# Mutating a minibinder against a Lysobacter maris VCBS repeat-containing protein

The target is a VCBS repeat-containing protein from Lysobacter maris.

Target sequence: MTLIASALLSLGFAGGFAGGFASASTPAELPGGWRHPVASELEDPLRDDSPSRYTQATADFNGDGIDDTALLLKSRTRSAEALWVRLSDGAGGFRWLKPMEIGWDAPDVGVAMAIEVQAPGVIAYGCFDGIEDCDFGPVEERPKLKLAEPSLLYFRPDSAASLYFWSHSRQRLLRVWLSD

Starting binder sequence: MSDIFEEKLKQLRQILSRKEIEELREIYEEIKDDDDEVIQKSIYIFFFGIKKGKSLEEIRRKIEEVRQ

Co-folded model of the target and the binder:
């Protein structure tokens, strides 16, 4: 009875945090100086389709058989948000990576970005990380990534999207642009 | 180009579309001779405006208010 299980998941969200958004699988320890966003920082109807309001993604990003966690977190001391990824080492240990941070010398703008798991498969992209002039020509002419593991969409709702994926040869997250 | 604008542009290129970057560059041409503080406020107004779905015309109007 999979449809009944979906209704039970809805009941789980009714008991969520008043001051922040977190799923049941969110890591208990966060990087020092960082916190989960609060509700007022996530006021955007485009986030309503996500149980974490597009601030958490859980999958085996590095292919070691243990789920990893990506989070959008807010700085406790500065007007800043960051993408944090907690990677398993395959042996019960973990490490935190911070691939991206956005900061302001002005009043906080809330959370600008969104994250979501991208299923394994063939993914057309426009340009590789660090290329200023991206080419988003016809999809069938674009280079392709063939990814055996899930990867991480990093996007602005209704705007630009990129993909973080694990490079086994380089042992780090790499980024490509998917759309402008 | 202002050091402040160039520094912030490097960051924003990581999260804005090409169209949004082109729009920001056009706005910069109007404010490039202003003080760094005005330039910073204008970039903030631009980003907050596009996040809120404001038109470019509305964004420019608010930037003009800061310039005065």

Every structure and binding effect described here is a computed prediction, not a measurement.

## S17→Y/R18→W

Predicted binding is sharply reduced by S17→Y/R18→W. In the parent, meaning the best design so far, loop residue S17 rests against target D180. Binder R18, in helix 2, forms a salt bridge with that aspartate, touches target F136 and hydrogen-bonds to the backbone of target C134. The mutant cannot be placed reliably on the target, possibly because tryptophan cannot replace the charge pairing. The starting design remains the parent.

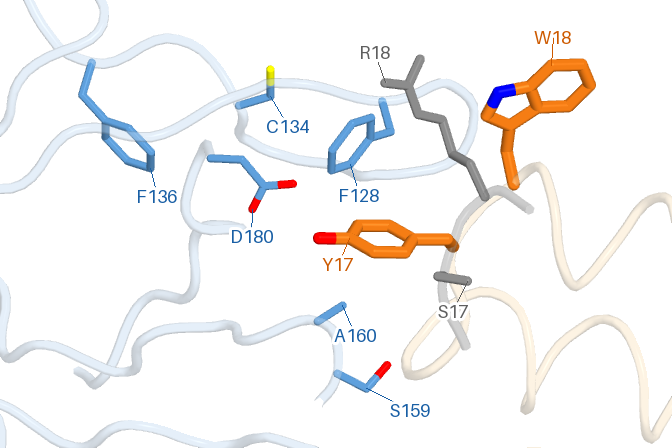
S17→Y/R18→W near target C134, F136 and D180, with old side chains in gray, new ones in orange and target residues in blue. Only one of the repeated predictions is pictured each time, with dashes for its possible hydrogen bonds; the text counts only contacts that most of the models share.

## Q11→K/Y44→K

Q11→K/Y44→K is expected to hurt. The binder's Q11, in helix 1, hydrogen-bonds to the backbone of target E101. Its Y44, in helix 3, lies across target A106, P107 and V109 and bonds to the proline's backbone. No dependable pose emerges, but a flexible, charged lysine seems a poor substitute for a ring on this largely nonpolar loop.

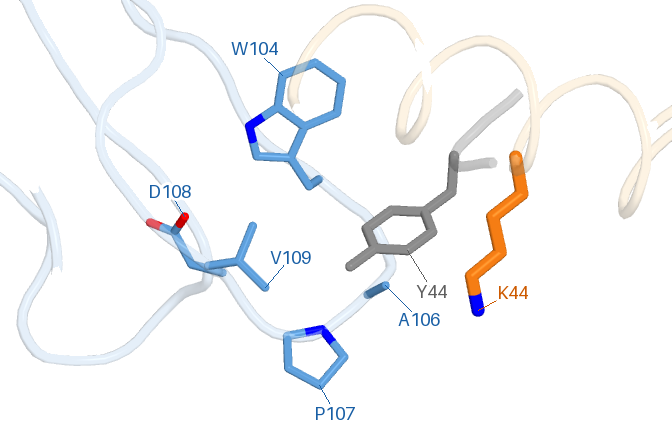
Y44→K beside target A106, P107 and V109.

## R13→K/S17→T

R13→K/S17→T gives a predicted loss. The parent's R13 forms a salt bridge with target E132, while its S17 meets target D180. Both mutations are conservative, keeping a positive charge and a hydroxyl, yet the binder's placement becomes uncertain. The contacts do not show which mutation is responsible.

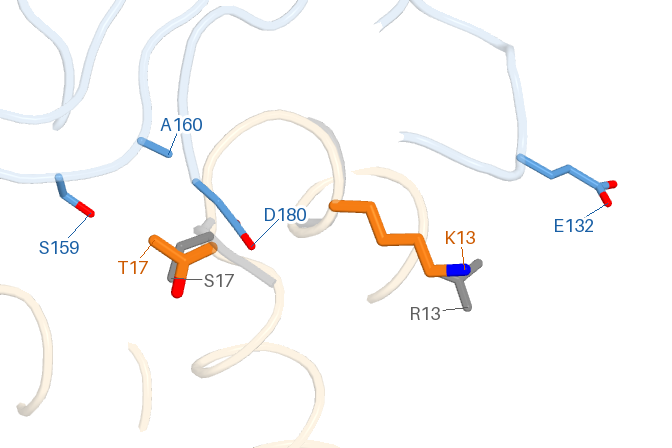
R13→K/S17→T with target E132, A160 and D180.

## Q11→N/L12→F

The predicted effect of Q11→N/L12→F is strongly negative. With no reliable pose, we can only infer why. The shorter asparagine may not reach the backbone of target E101, and phenylalanine may crowd the spot where binder L12 just grazes target W104.

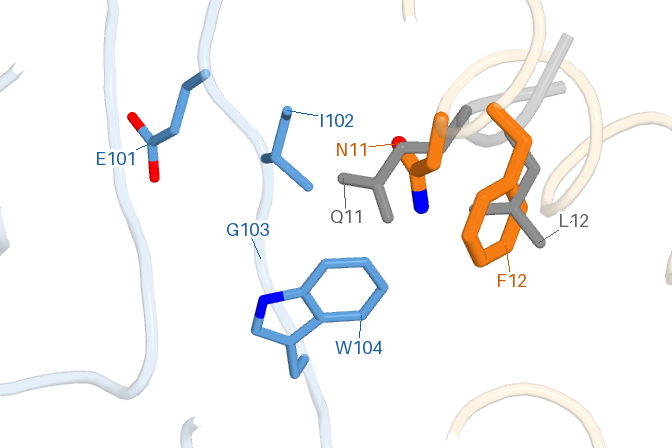
Q11→N/L12→F alongside target E101 through W104.

## L12→I/R13→H/L16→I

L12→I/R13→H/L16→I is predicted to be very damaging, and no clear bound arrangement appears. Histidine, short and mostly neutral, is unlikely to keep the salt bridge to target E132. Isoleucine branches closer to the backbone than leucine, which could disturb helix 1 or the loop where binder L16 leans on target R156.

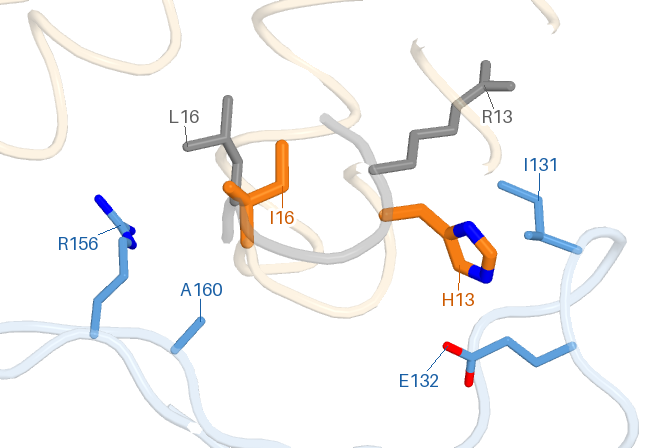
R13→H and L16→I near target E132 and R156.

## Q14→W/I15→V/E64→R

Q14→W/I15→V/E64→R brings a large predicted gain and becomes the parent. Before, binder Q14 touches target M100 and hydrogen-bonds to target R175. Now W14 lies against target D129 and the strand residues R175, V176 and W177, with its backbone bonded to target S162. A broad indole ring is well suited to covering such a surface.

The smaller binder V15 keeps the contact with target M113, trades target I102 for Y154 and R156, and bonds to that arginine through its backbone. Binder L16 leaves the arginine and makes a backbone hydrogen bond to target W177, while binder I43 and F48 reach target W104. The end of helix 1 appears to seat more snugly. Binder position 64, in helix 4, has no lasting target contact before or after, though no single mutation can be given the credit.

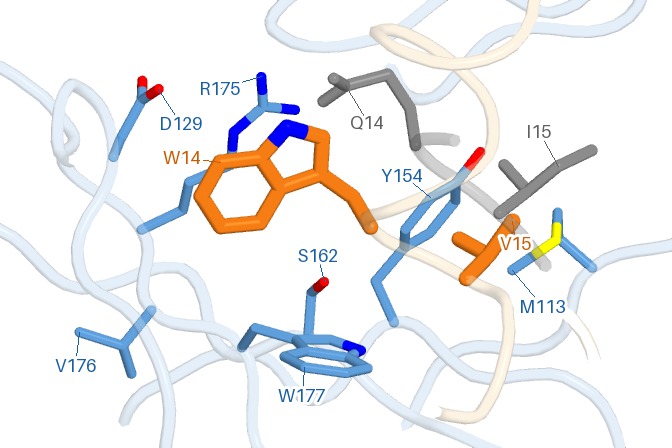
Q14→W and I15→V among target M113, Y154, R175, V176 and W177.

## W14→M/S17→Y/I43→W

With W14→M/S17→Y/I43→W, predicted binding falls far below that of the new parent. The mutant, whose pose is unresolved, lacks the ring that covers target R175 through W177. It also adds bulk where binder S17 skims target A160 and D180 and where binder I43 meets target W104, so crowding may contribute.

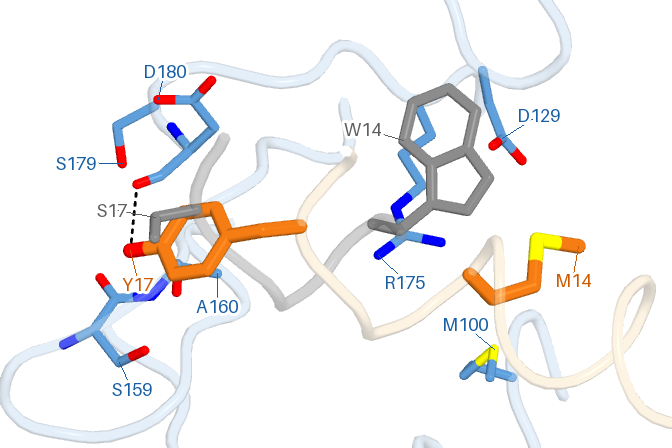
W14→M and S17→Y with target M100, A160, R175 and D180.

## Q11→F/W14→Q

A large predicted loss follows from Q11→F/W14→Q. Phenylalanine has no side-chain donor for the hydrogen bond to the backbone of target E101, and glutamine offers the target's strand less surface than tryptophan. Either could matter, as the mutant has no trustworthy pose to inspect.

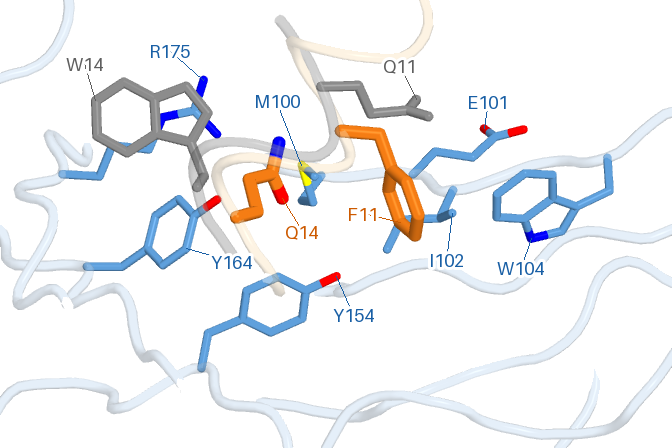
Q11→F/W14→Q laid onto the parent's pose, near target M100, E101 and R175.

## R13→A/R18→H

R13→A/R18→H is expected to hurt badly. In this parent, R13 bonds to target W177 through its backbone, which alanine could also do, and R18 touches target F136. Those contacts hardly explain why the placement becomes unreliable. Removing positive charge near the target's acidic loops is one possible cause.

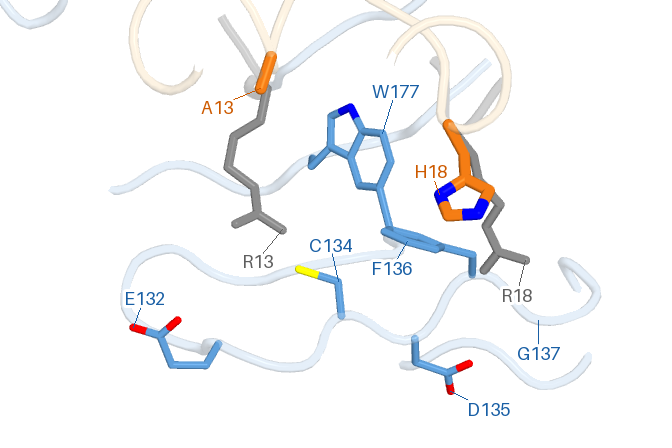
R13→A/R18→H overlaid on the parent's pose, with target E132, F136 and W177.

## Q11→M/R13→E

Q11→M/R13→E greatly reduces predicted binding and leaves the pose in doubt. Methionine lacks the amide that bonds to the backbone of target E101. Glutamate reverses the charge at binder position 13 and might be repelled by target E132, the arginine's partner in the starting design.

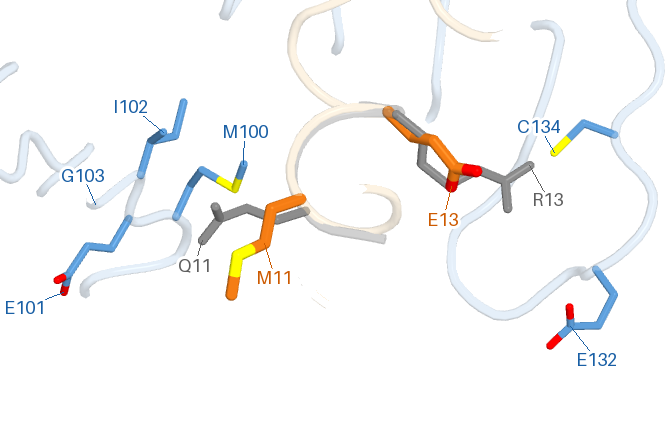
Q11→M/R13→E superimposed on the parent's pose, beside target E101 and E132.

## V15→F/L16→I

For V15→F/L16→I, the predicted effect is severely negative. The parent's V15 nestles among target M113, Y154 and R156, and the backbones of its V15 and L16 bond to target R156 and W177, respectively. No convincing complex results. A phenyl ring may be too large here, although the isoleucine could also distort the loop.

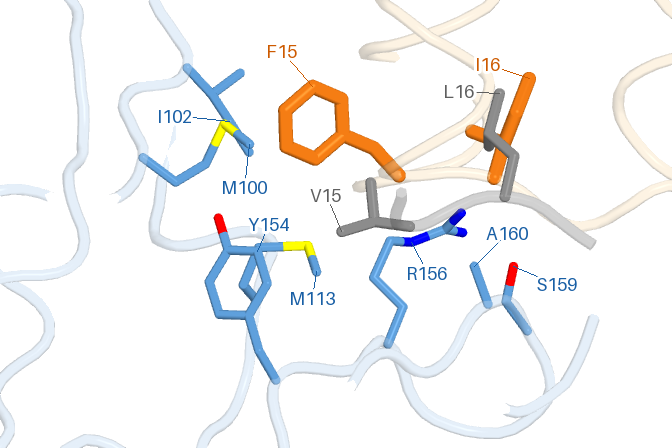
V15→F/L16→I amid target M113, Y154 and R156.

## Q11→M/R13→K/W14→Q

Q11→M/R13→K/W14→Q is predicted to be highly damaging. Binder position 13 stays positive this time, but the mutant still finds no definite pose. Giving up both the amide that reaches target E101 and the ring against target W177 is a plausible reason.

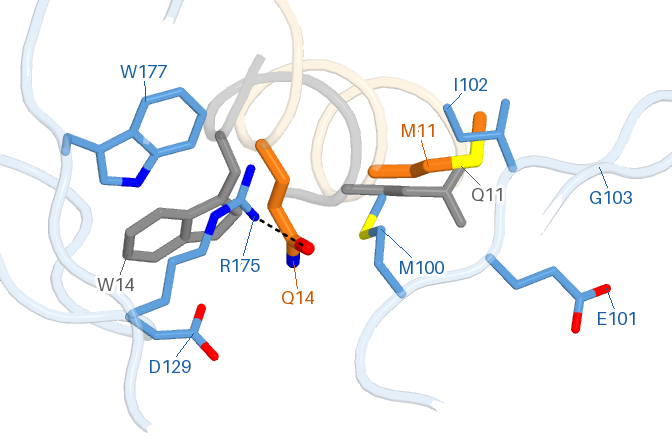
Q11→M and W14→Q near target E101, R175 and W177.

## W14→Q/F48→I/K51→T

Predicted binding is reduced by W14→Q/F48→I/K51→T. Binder Q14 returns to target M100 and R175, and the backbone bonds from binder V15 and L16 disappear. In helix 3, I48 keeps target V109 but loses W104 and A112, and T51 only brushes the alanine that lysine rests on. New contacts, including binder S17 with target D180, apparently fail to compensate.

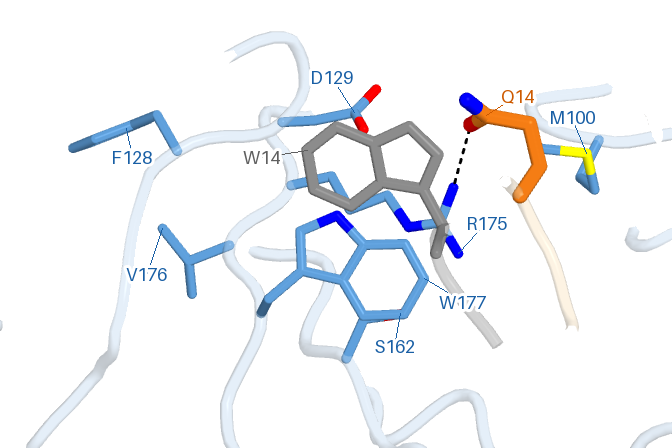
W14→Q with target M100, R175, V176 and W177.

## Q11→K/W14→Q/V15→I

Q11→K/W14→Q/V15→I produces a steep predicted loss. Binder positions 14 and 15 revert to their starting residues, probably undoing the fit against target Y154 and W177. The starting design has a defined pose with those residues and this mutant does not, which casts some suspicion on the lysine.

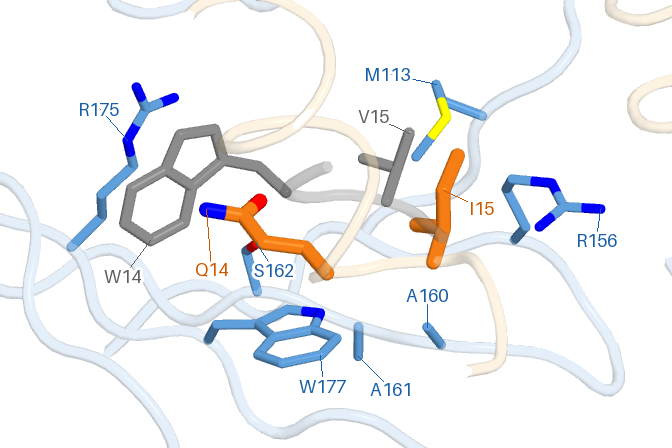
W14→Q and V15→I placed on the parent's pose, near target M113, R156 and W177.

## Q11→E/G53→R

Predicted binding is improved by Q11→E/G53→R, and both mutations are carried forward. The hydrogen bond from binder position 11 moves along the target's backbone from E101 to G103; a carboxylate can accept a bond from a backbone NH. In a binder loop, R53 reaches target L46, where glycine has no steady contact. These additions may outweigh the loss of backbone bonds from binder W14 and L16, but their shares cannot be separated.

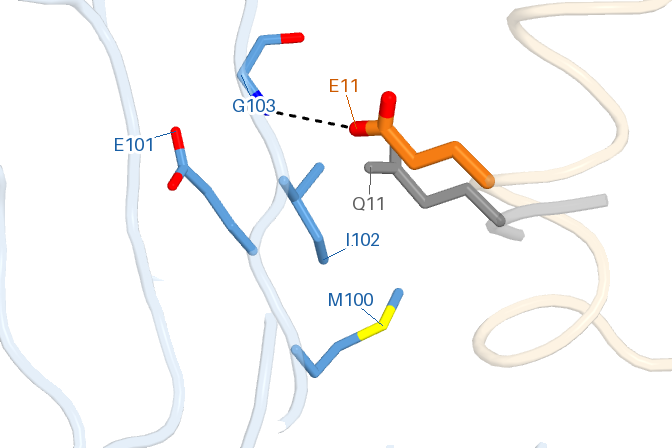
Q11→E alongside target M100 through G103.

## S17→T/F48→V

S17→T/F48→V is predicted to be advantageous, making this mutant the parent. Where serine only skims the surface, binder T17 settles against target A160 and S179, perhaps through its extra methyl group. Binder V48 keeps target V109 and releases W104, suggesting that a ring is dispensable there. Meanwhile, binder W14 exchanges target S162 for F128, and binder L16 regains its backbone bond to target W177. Threonine also appears in the earlier predicted loss with R13→K, so the surrounding sequence seems to matter.

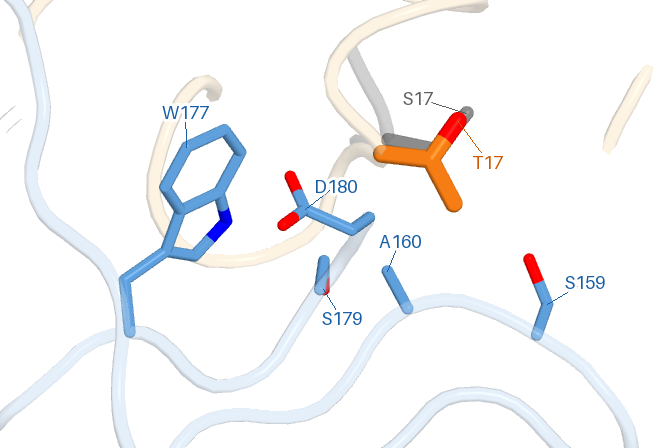
S17→T beside target A160, S179 and D180.

## R13→K/L16→I/E20→R

R13→K/L16→I/E20→R carries a heavy predicted loss. The parent's E20, in helix 2, forms a salt bridge with target R156, whereas R20 holds no stable contact, as like-charge repulsion would suggest. Binder K13 also loses the arginine's contact with target F128, and binder I16 lacks the backbone bond to target W177. Each mutation may therefore contribute.

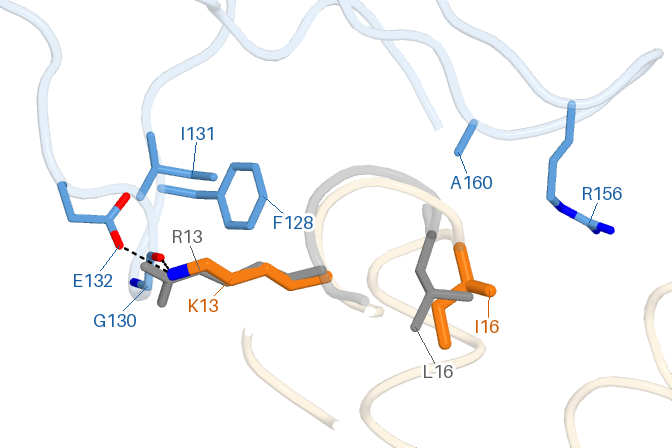
R13→K and L16→I near target F128, R156 and A160.

## W14→Q/T17→S

W14→Q/T17→S leaves predicted binding essentially unchanged, and the parent is retained. Binder Q14 goes back to target M100 while staying with R175, and binder S17 shifts to target D180. The backbone bonds from binder V15 and L16 vanish, but binder E11, K51 and R53 pick up target G103, V111 and L46, respectively, which may compensate. Although every earlier mutant with W14→Q shows a predicted loss, tryptophan appears not to be essential in this background.

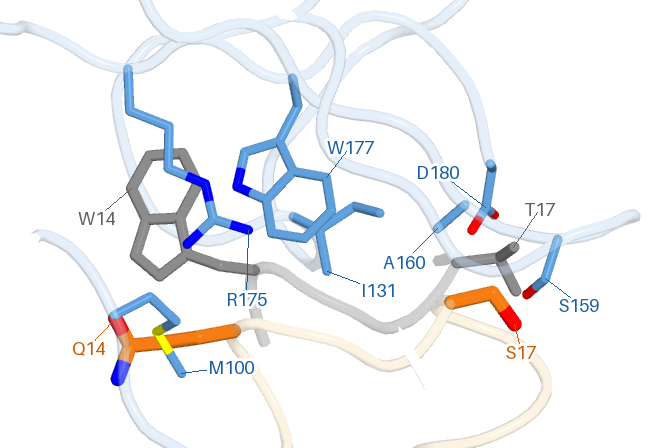
W14→Q/T17→S with target M100, R175, W177 and D180.

## The final design

The best design overall carries Q11→E/Q14→W/I15→V/S17→T/F48→V/G53→R/E64→R. Its predicted binding is greatly improved over the start, and its interface is modelled with confidence.

Final binder sequence: MSDIFEEKLKELRWVLTRKEIEELREIYEEIKDDDDEVIQKSIYIFFVGIKKRKSLEEIRRKIREVRQ

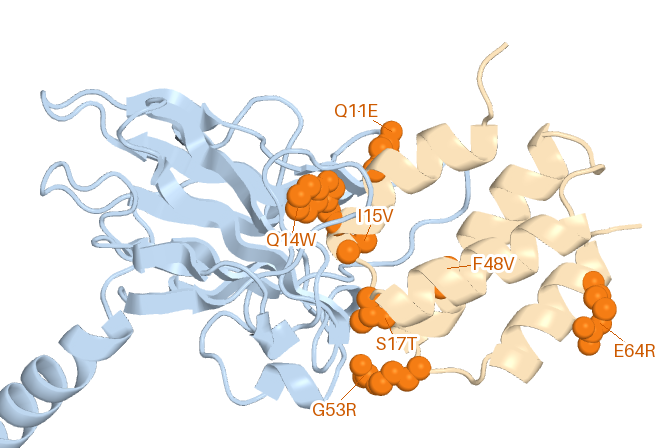
The whole final complex, with the target in pale blue, the binder in pale orange and side chains that differ from the start as orange spheres.

## What this target wants from a binder

The predictions favor a close fit at the end of binder helix 1 and the following loop. That means a compact hydrophobic V15 against target I102, M113 and Y154, a small T17 against target A160 and S179, and backbone hydrogen bonds to target R156 and W177. Binder W14 covers target F128 and R175 through W177, though glutamine is tolerated in the final background together with S17.

Along helix 3, they favor nonpolar and aromatic side chains, with binder I43, Y44, F47 and V48 covering the target loop that holds W104, P107 and V109. Complementary charges complete the interface: binder R18 pairs with target D180, binder E20 with target R156, and binder R53 with target D44. At binder position 11, glutamate is the only replacement tried that accompanies a predicted gain, although its hydrogen bond comes and goes.

The predictions argue against large rings at binder positions 15 and 17, isoleucine at 16, lysine at 44, charge reversal at 20, and replacing R13 or R18. Each of these is tested only alongside other mutations, so each warning remains an inference.